Tuning a helical minibinder against a Penicillium protein

A methionine lay in the middle of the binding site, on a strand that offered a partner both a nonpolar side chain and backbone groups for hydrogen bonding. It belonged to the target, a ribosomal protein/NADH dehydrogenase domain-containing protein from Penicillium.

Target sequence: MSGKYVFTQGLKELRFLFCQTSEASAATRSFLNRAYPTMKKHNPNTPIMMREAAGTQPRVFARYALGKEKQEALSGLTDAQIEDRITQLVKQSS

Starting binder, 90 residues: HSKEEEEEEKRELEEILYEFYRRYEELWDIFFKHRDDEKLWKRWYKIQDKYFERLFKEKNIKERVKIRKELVEELEKLFREEGVIDEEEQ

Predicted complex (target, then binder):
Amino acid sequence: MSGKYVFTQGLKELRFLFCQTSEASAATRSFLNRAYPTMKKHNPNTPIMMREAAGTQPRVFARYALGKEKQEALSGLTDAQIEDRITQLVKQSS
Amino acid sequence: HSKEEEEEEKRELEEILYEFYRRYEELWDIFFKHRDDEKLWKRWYKIQDKYFERLFKEKNIKERVKIRKELVEELEKLFREEGVIDEEEQ
């Protein structure tokens, strides 16, 4: 079941960058529409930031302890593929 | 024609949305520079959560424009109250 949005303790913030209207960001908007409420409910102390920018390609950024950051391109991924990438990104302990 | 009027109205609404998108981007960049300020961060997040949950559900472009305007206005008010932005008329 895809409802496992419990973030690792080391994740300081999760940030989504996407365009509000473009087809390139449509899957990202779809994922956020269905998953954001659950992610927030399960992780009330971890900010999930929404940066909308016109014409931008979708990306996700994860900031961990000690200034470590990772980012992943979401262009071309389906809603389900985005979920898989987010699931891996937020469950990494390191 | 009715179709032509609908296309022109849509174009005007998109121009308005673009203006709010640009302003949001500016405010977000300012917020990001101050994100270690916990008081500011919590207030921003509360506004973000309120408006994005509405935007995820709203499909009507006129209503989305209204919601987006309110979001920008609330973020600007937050920043003025917290002293993050000043009047830049000079």

All structures and binding effects described here were computed, and none was measured. Each trial made swaps in the reference, the best design so far, and they were carried forward only if they improved on it.

Trial 1, W28E with F52V, was expected to reduce affinity greatly. W28, on binder helix 1, had rested against target R15 and R51, and F52, on helix 2, against the central methionine, M50. The variant could not be placed reliably, perhaps because two broad aromatic surfaces were gone.

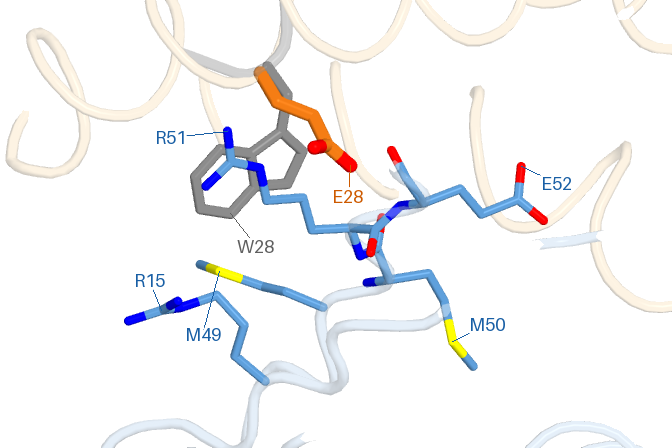
W28E overlaid on the reference pose, with the old side chain gray, the new one orange and target residues, including R15 and R51, blue. Each close-up shows one of several predicted models, with close polar atoms joined by dashes; the text follows the consensus of the predictions, so the two can differ.

Trial 2 combined F32I and R68F, which were expected to reduce affinity. F32 had touched target R15, while R68, on helix 3, had formed a salt bridge with target E52. The new pose was uncertain, but phenylalanine could not have supplied that charge.

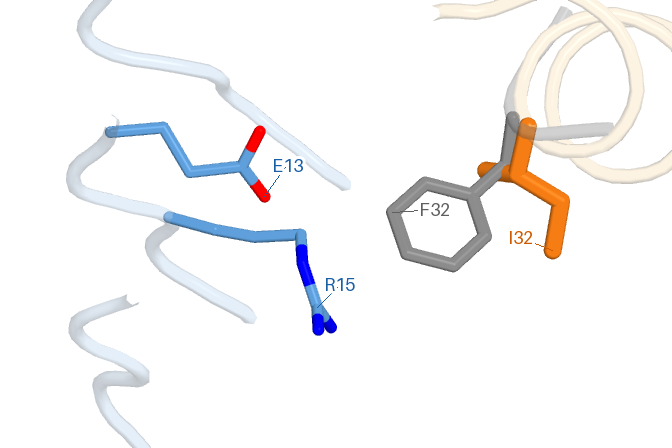
F32I overlaid on the reference pose, near target E13 and R15.

Reduced affinity was also expected from Y45I and F52I in trial 3. These helix 2 rings had covered target P47, I48 and M50. No dependable pose emerged; isoleucine, shorter and branched near the backbone, may have lacked their reach.

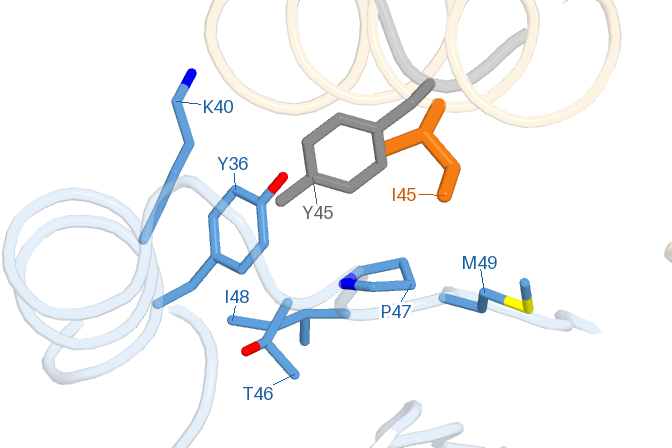
Y45I overlaid on the reference pose, near target P47 and I48.

In trial 4, E25D and R64M were expected to reduce affinity. E25, on helix 1, had lain against target A53 and hydrogen-bonded to the backbone of A54, whereas R64, on helix 3, had only grazed target Q20. Aspartate kept the charge on a shorter arm, but the uncertain pose left the cause open.

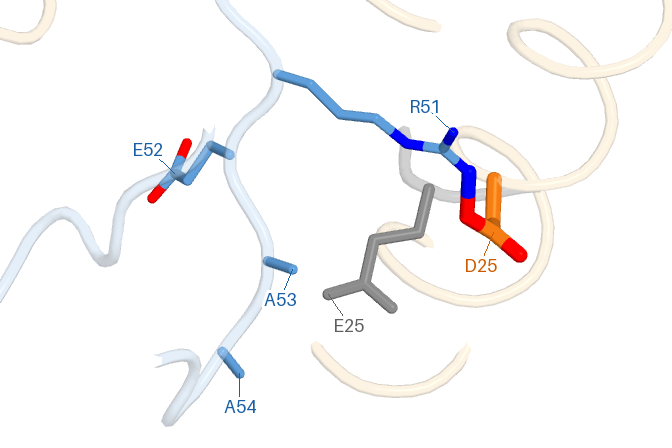
E25D beside target A53 and A54.

Trial 5 paired E25D with Q48N and was expected to reduce affinity sharply. Q48, on helix 2, had hydrogen-bonded to the target backbone at I48 and M50. Shortening two backbone-binding side chains at once may have been too much, though no reliable pose confirmed this.

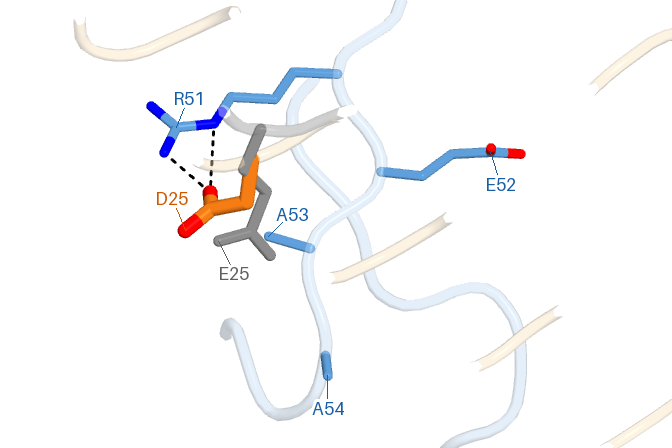
E25D with target residues R51 through A54.

Y18L and W41L, in trial 6, were expected to leave affinity about the same and were not kept. Y18 had contacted target A54, and W41 target P47. L18 made no lasting contact and L41 only brushed P47 and M49, suggesting that both rings were dispensable.

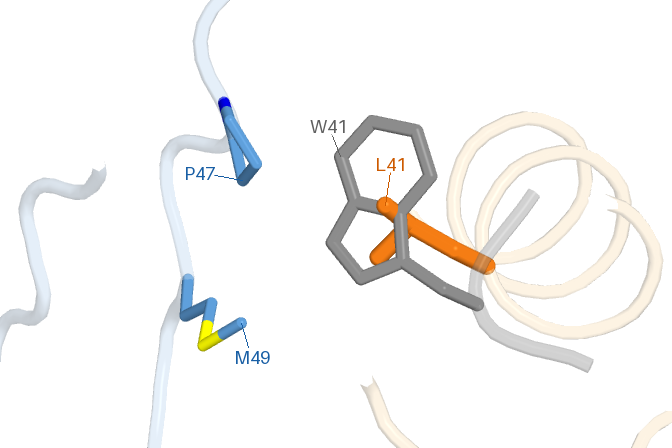
W41L beside target P47 and M49.

Trial 7 introduced D29L and R64L, with little change in affinity expected, so the reference stood. The salt bridge from D29, on helix 1, to target R51 became a glancing contact, and L64 had no steady partner. That bridge therefore seemed inessential here.

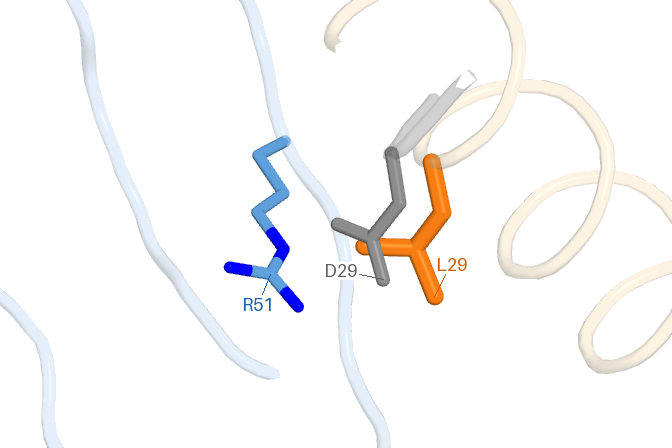
D29L beside target R51.

Trial 8, E25D with D49S, was expected to reduce affinity. D49, on helix 2, had hydrogen-bonded to target Y36 and paired with the charge of target K40. The pose was unresolved, but a small, neutral serine was unlikely to do both jobs.

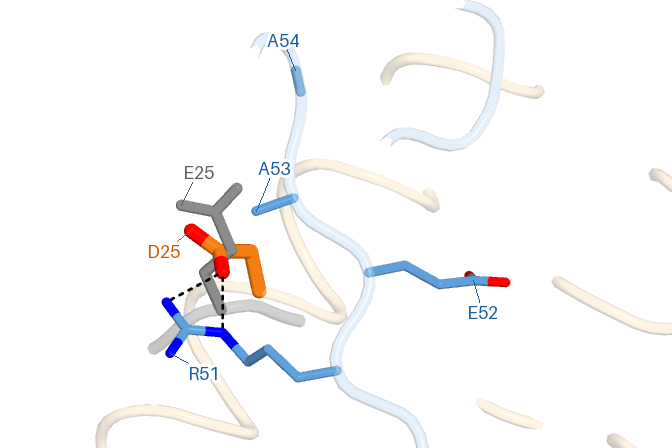
E25D near target R51, A53 and A54.

A large reduction in affinity was expected from F32T and Y45F in trial 9. Threonine removed the ring that had met target R15, while phenylalanine kept the ring that had met target P47 and I48, losing only a hydroxyl. Without a trustworthy pose, the old contacts did not explain so large an effect.

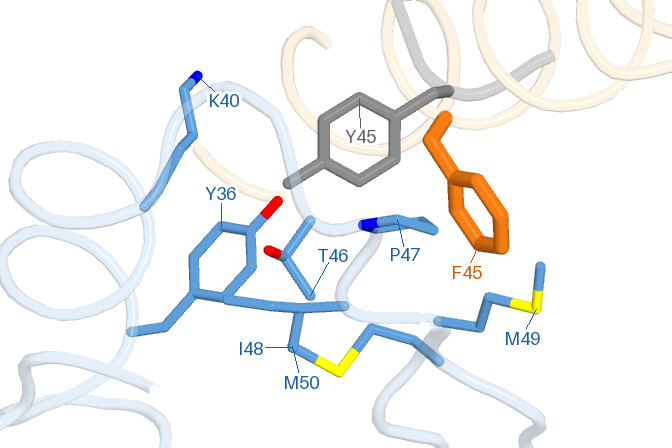
Y45F overlaid on the reference pose, near target K40, P47 and I48.

In trial 10, D29Q and R68T were expected to reduce affinity. They removed the charges paired with target R51 and E52, and the binder's placement became doubtful. Since D29L had been tolerated, suspicion fell on the loss of R68, although no swap isolated it.

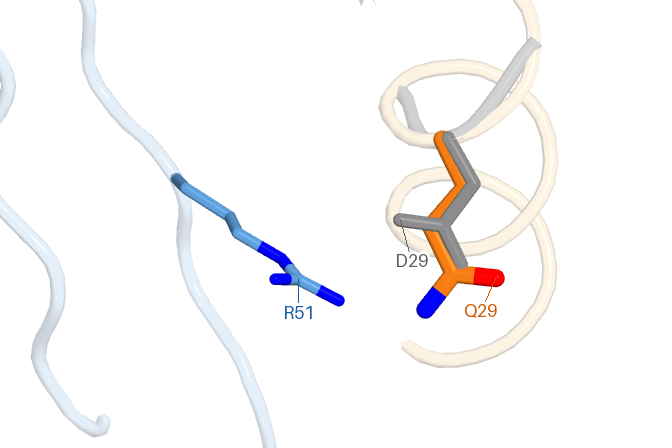
D29Q overlaid on the reference pose, near target R51.

Trial 11 made R35F and D49V and was expected to reduce affinity. R35, in a binder loop, had bridged to target E13 while sitting near the like charge of target R63. No firm pose resulted. Any relief from repulsion was perhaps outweighed by leaving target E13 and K40 without their partners.

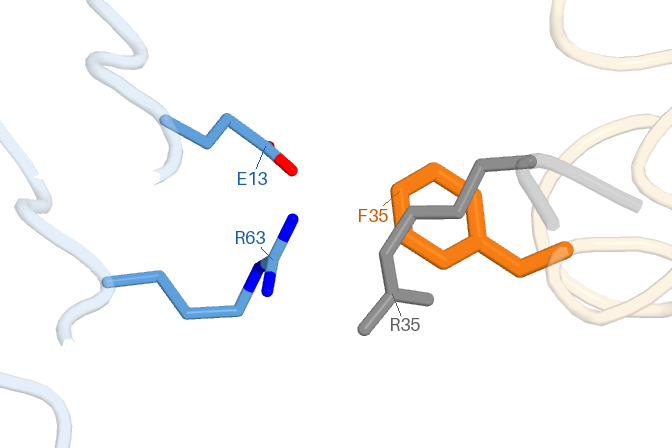
R35F beside target E13 and R63.

D29E and Q48M, the swaps of trial 12, were expected to reduce affinity. Glutamate preserved the charge that had faced target R51, but methionine lacked the amide that had bonded to the target backbone. That was a plausible cause, although the new contacts were uncertain.

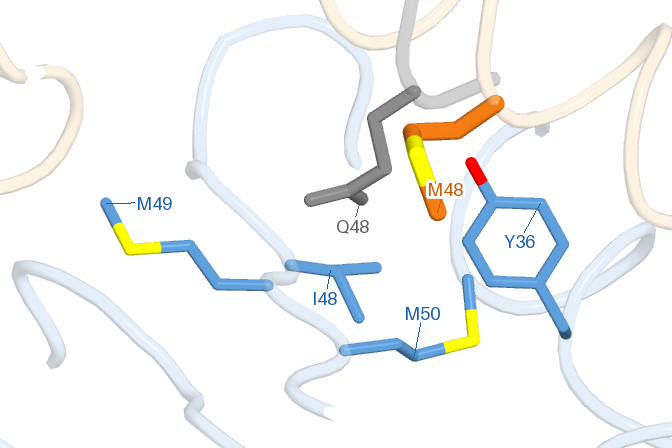
Q48M beside target I48, M49 and M50.

For trial 13, E25D with K39E, a steep reduction in affinity was expected. K39, on helix 2, had made no persistent target contact, and the variant had no settled pose. Reversing a charge might have disturbed the binder itself, but the contacts did not account for the size of the drop.

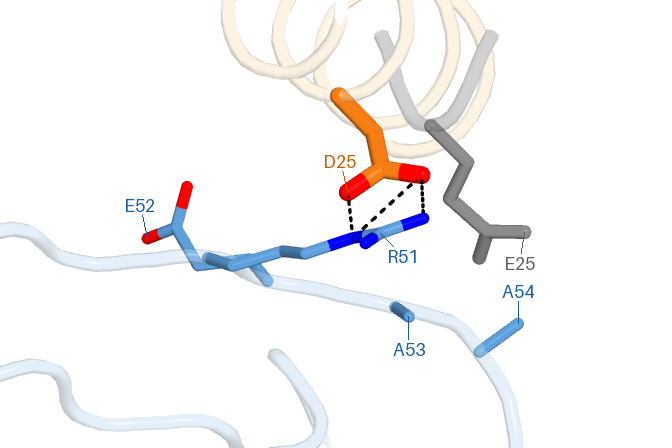
E25D alongside target E52, A53 and A54.

Trial 14 combined Q48N and F52W, was expected to enhance affinity, and became the reference. N48 kept the bond to the target's M50 backbone, gave up the one to I48 and leaned on M49. The larger W52 ring spanned target M50 and E52, possibly compensating for the shorter amide. Elsewhere, binder W28 gained contact with target M49, F32 reached target R51 and Y45 hydrogen-bonded to target K40, while E25 lost its bond to target A54.

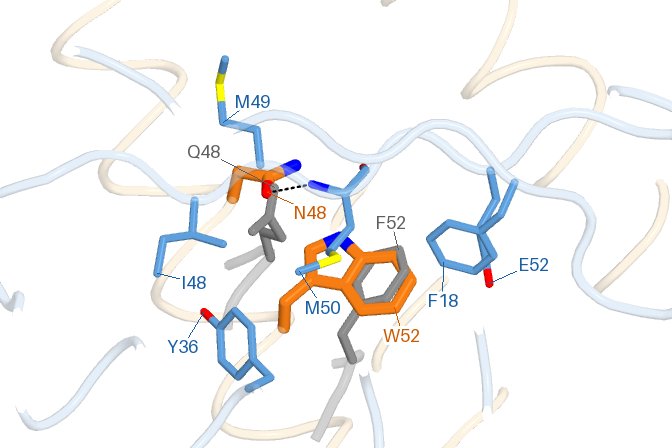
Q48N and F52W with target M49, M50 and E52.

In trial 15, W28E and Y45V were expected to reduce affinity greatly against this new reference. W28 had covered target R15, M49 and R51, and Y45 had hydrogen-bonded to target K40 and the P44 backbone. The pose was unreliable, but a negative charge near the arginines apparently could not offset losing both rings.

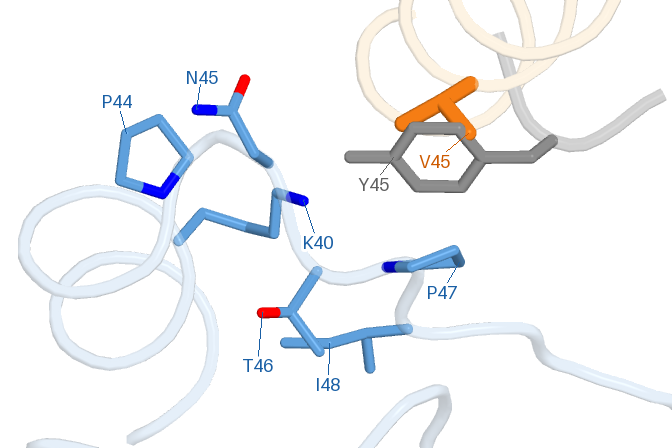
Y45V beside target K40, P44 and P47.

Trial 16, D29T with D49W, was expected to reduce affinity severely. The two acids had paired with target R51 and K40. No clear pose was found; besides removing a charge, the bulky tryptophan may have crowded target Y36 and K40.

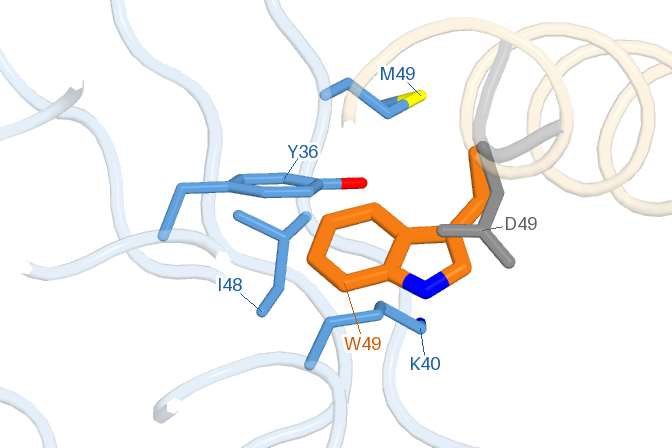
D49W overlaid on the reference pose, near target Y36 and K40.

Much reduced affinity was expected from E25D and F56H in trial 17. E25 by now only skimmed the target, but F56, on helix 2, had nestled against target L32, N33, Y36 and M50. The more polar histidine probably suited this largely nonpolar patch poorly, though its placement was uncertain.

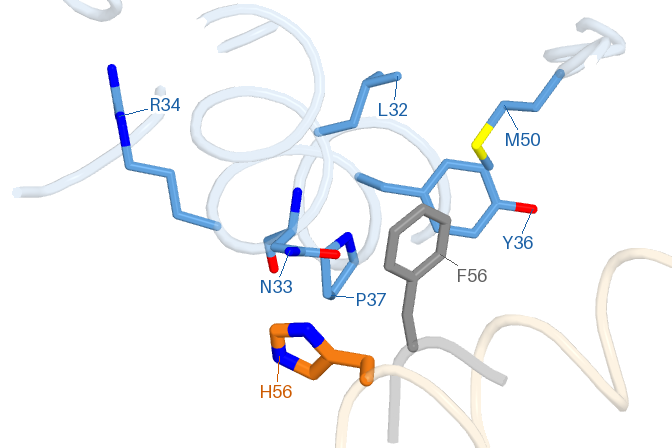
F56H beside target L32, N33, Y36 and M50.

Trial 18 introduced Y24F and W52F, which were expected to reduce affinity greatly. Y24, on helix 1, had hydrogen-bonded to the target's M50 backbone; F24, lacking the hydroxyl, simply lay against target R51. Binder N48 also lost its bond to M50, and F32 its contact with R51. Because F52 still touched target M50 and E52, the missing hydrogen bonds seemed the likelier cause, although the smaller ring may have contributed.

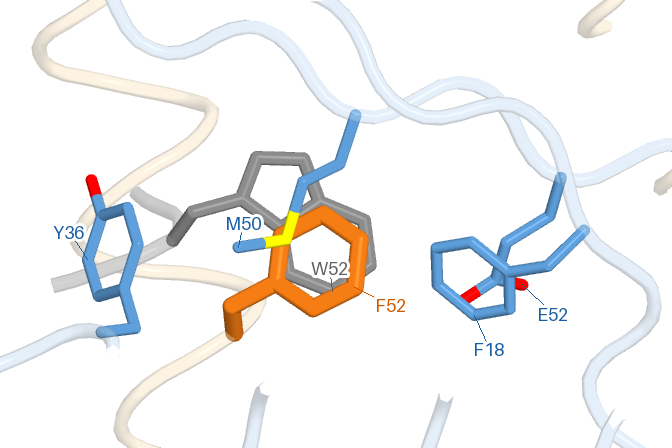
W52F beside target M50 and E52.

In trial 19, Y21V and E25D were expected to enhance affinity greatly, and both were kept. Y21, on helix 1, had hydrogen-bonded to target Q20; the compact V21 fitted against target Q20, E52 and A53 without that bond. D25 formed a salt bridge and a backbone hydrogen bond with target R51. Binder W28 gained a bond to the target's M50 backbone, R64 bonded to target N33 and Y18 met target A54. Meanwhile, N48 and R68 lost their bonds to target M50 and Q20, respectively, and F32 left target R51. Since E25D had fared poorly with every earlier partner, the smaller valine may have let helix 1 settle where aspartate became useful.

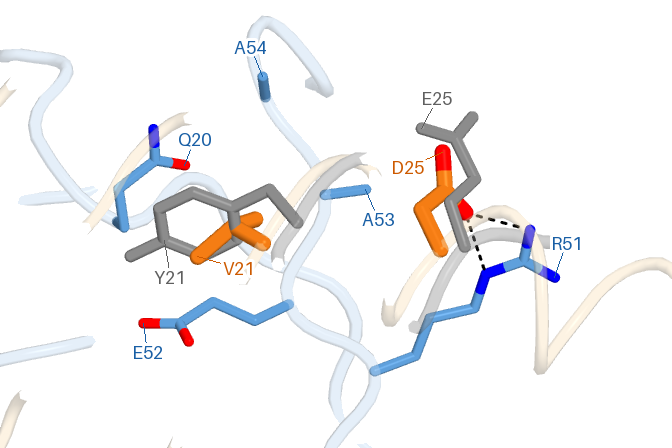
Y21V and E25D with target Q20, R51, E52 and A53.

The best design thus carried Y21V, E25D, Q48N and F52W. Its interface was modelled with confidence, and its predicted affinity was far above that of the start.

Final binder: HSKEEEEEEKRELEEILYEFVRRYDELWDIFFKHRDDEKLWKRWYKINDKYWERLFKEKNIKERVKIRKELVEELEKLFREEGVIDEEEQ

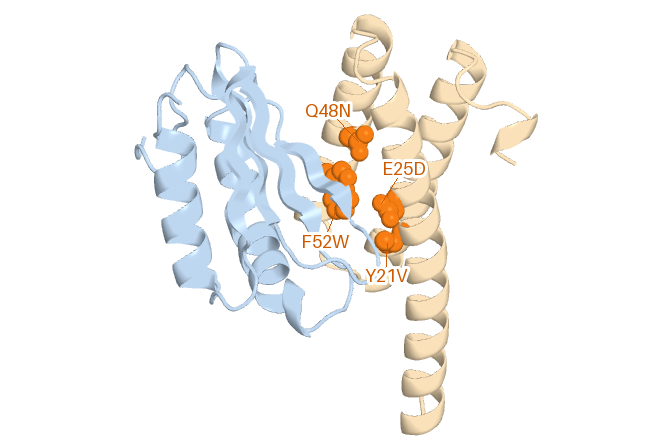
The final complex, with the target pale blue, the binder pale orange and the changed side chains as orange spheres.

The predictions favored a binder that covered the target strand around M50 with aromatic rings and hydrogen-bonded to its backbone. Binder Y24 and W28 supplied both rings and bonds, W52 and N48 packed along the strand, Y45 covered target P47, and F56 met the neighboring target helix. Around this core, they favored acids at binder positions 25 and 49, facing target R51 and K40, and arginine at 68, facing target E52. The shorter D25 was favored only alongside V21, and N48 only alongside W52. Binder positions 18, 29, 41 and 64 tolerated leucine in the starting design. Because all swaps came in pairs, individual roles remained inferences, but the changes to avoid appeared to be shrinking the central aromatics or F32, putting polar residues in their place, removing the hydroxyls of Y24 or Y45, and neutralizing D49 or R68.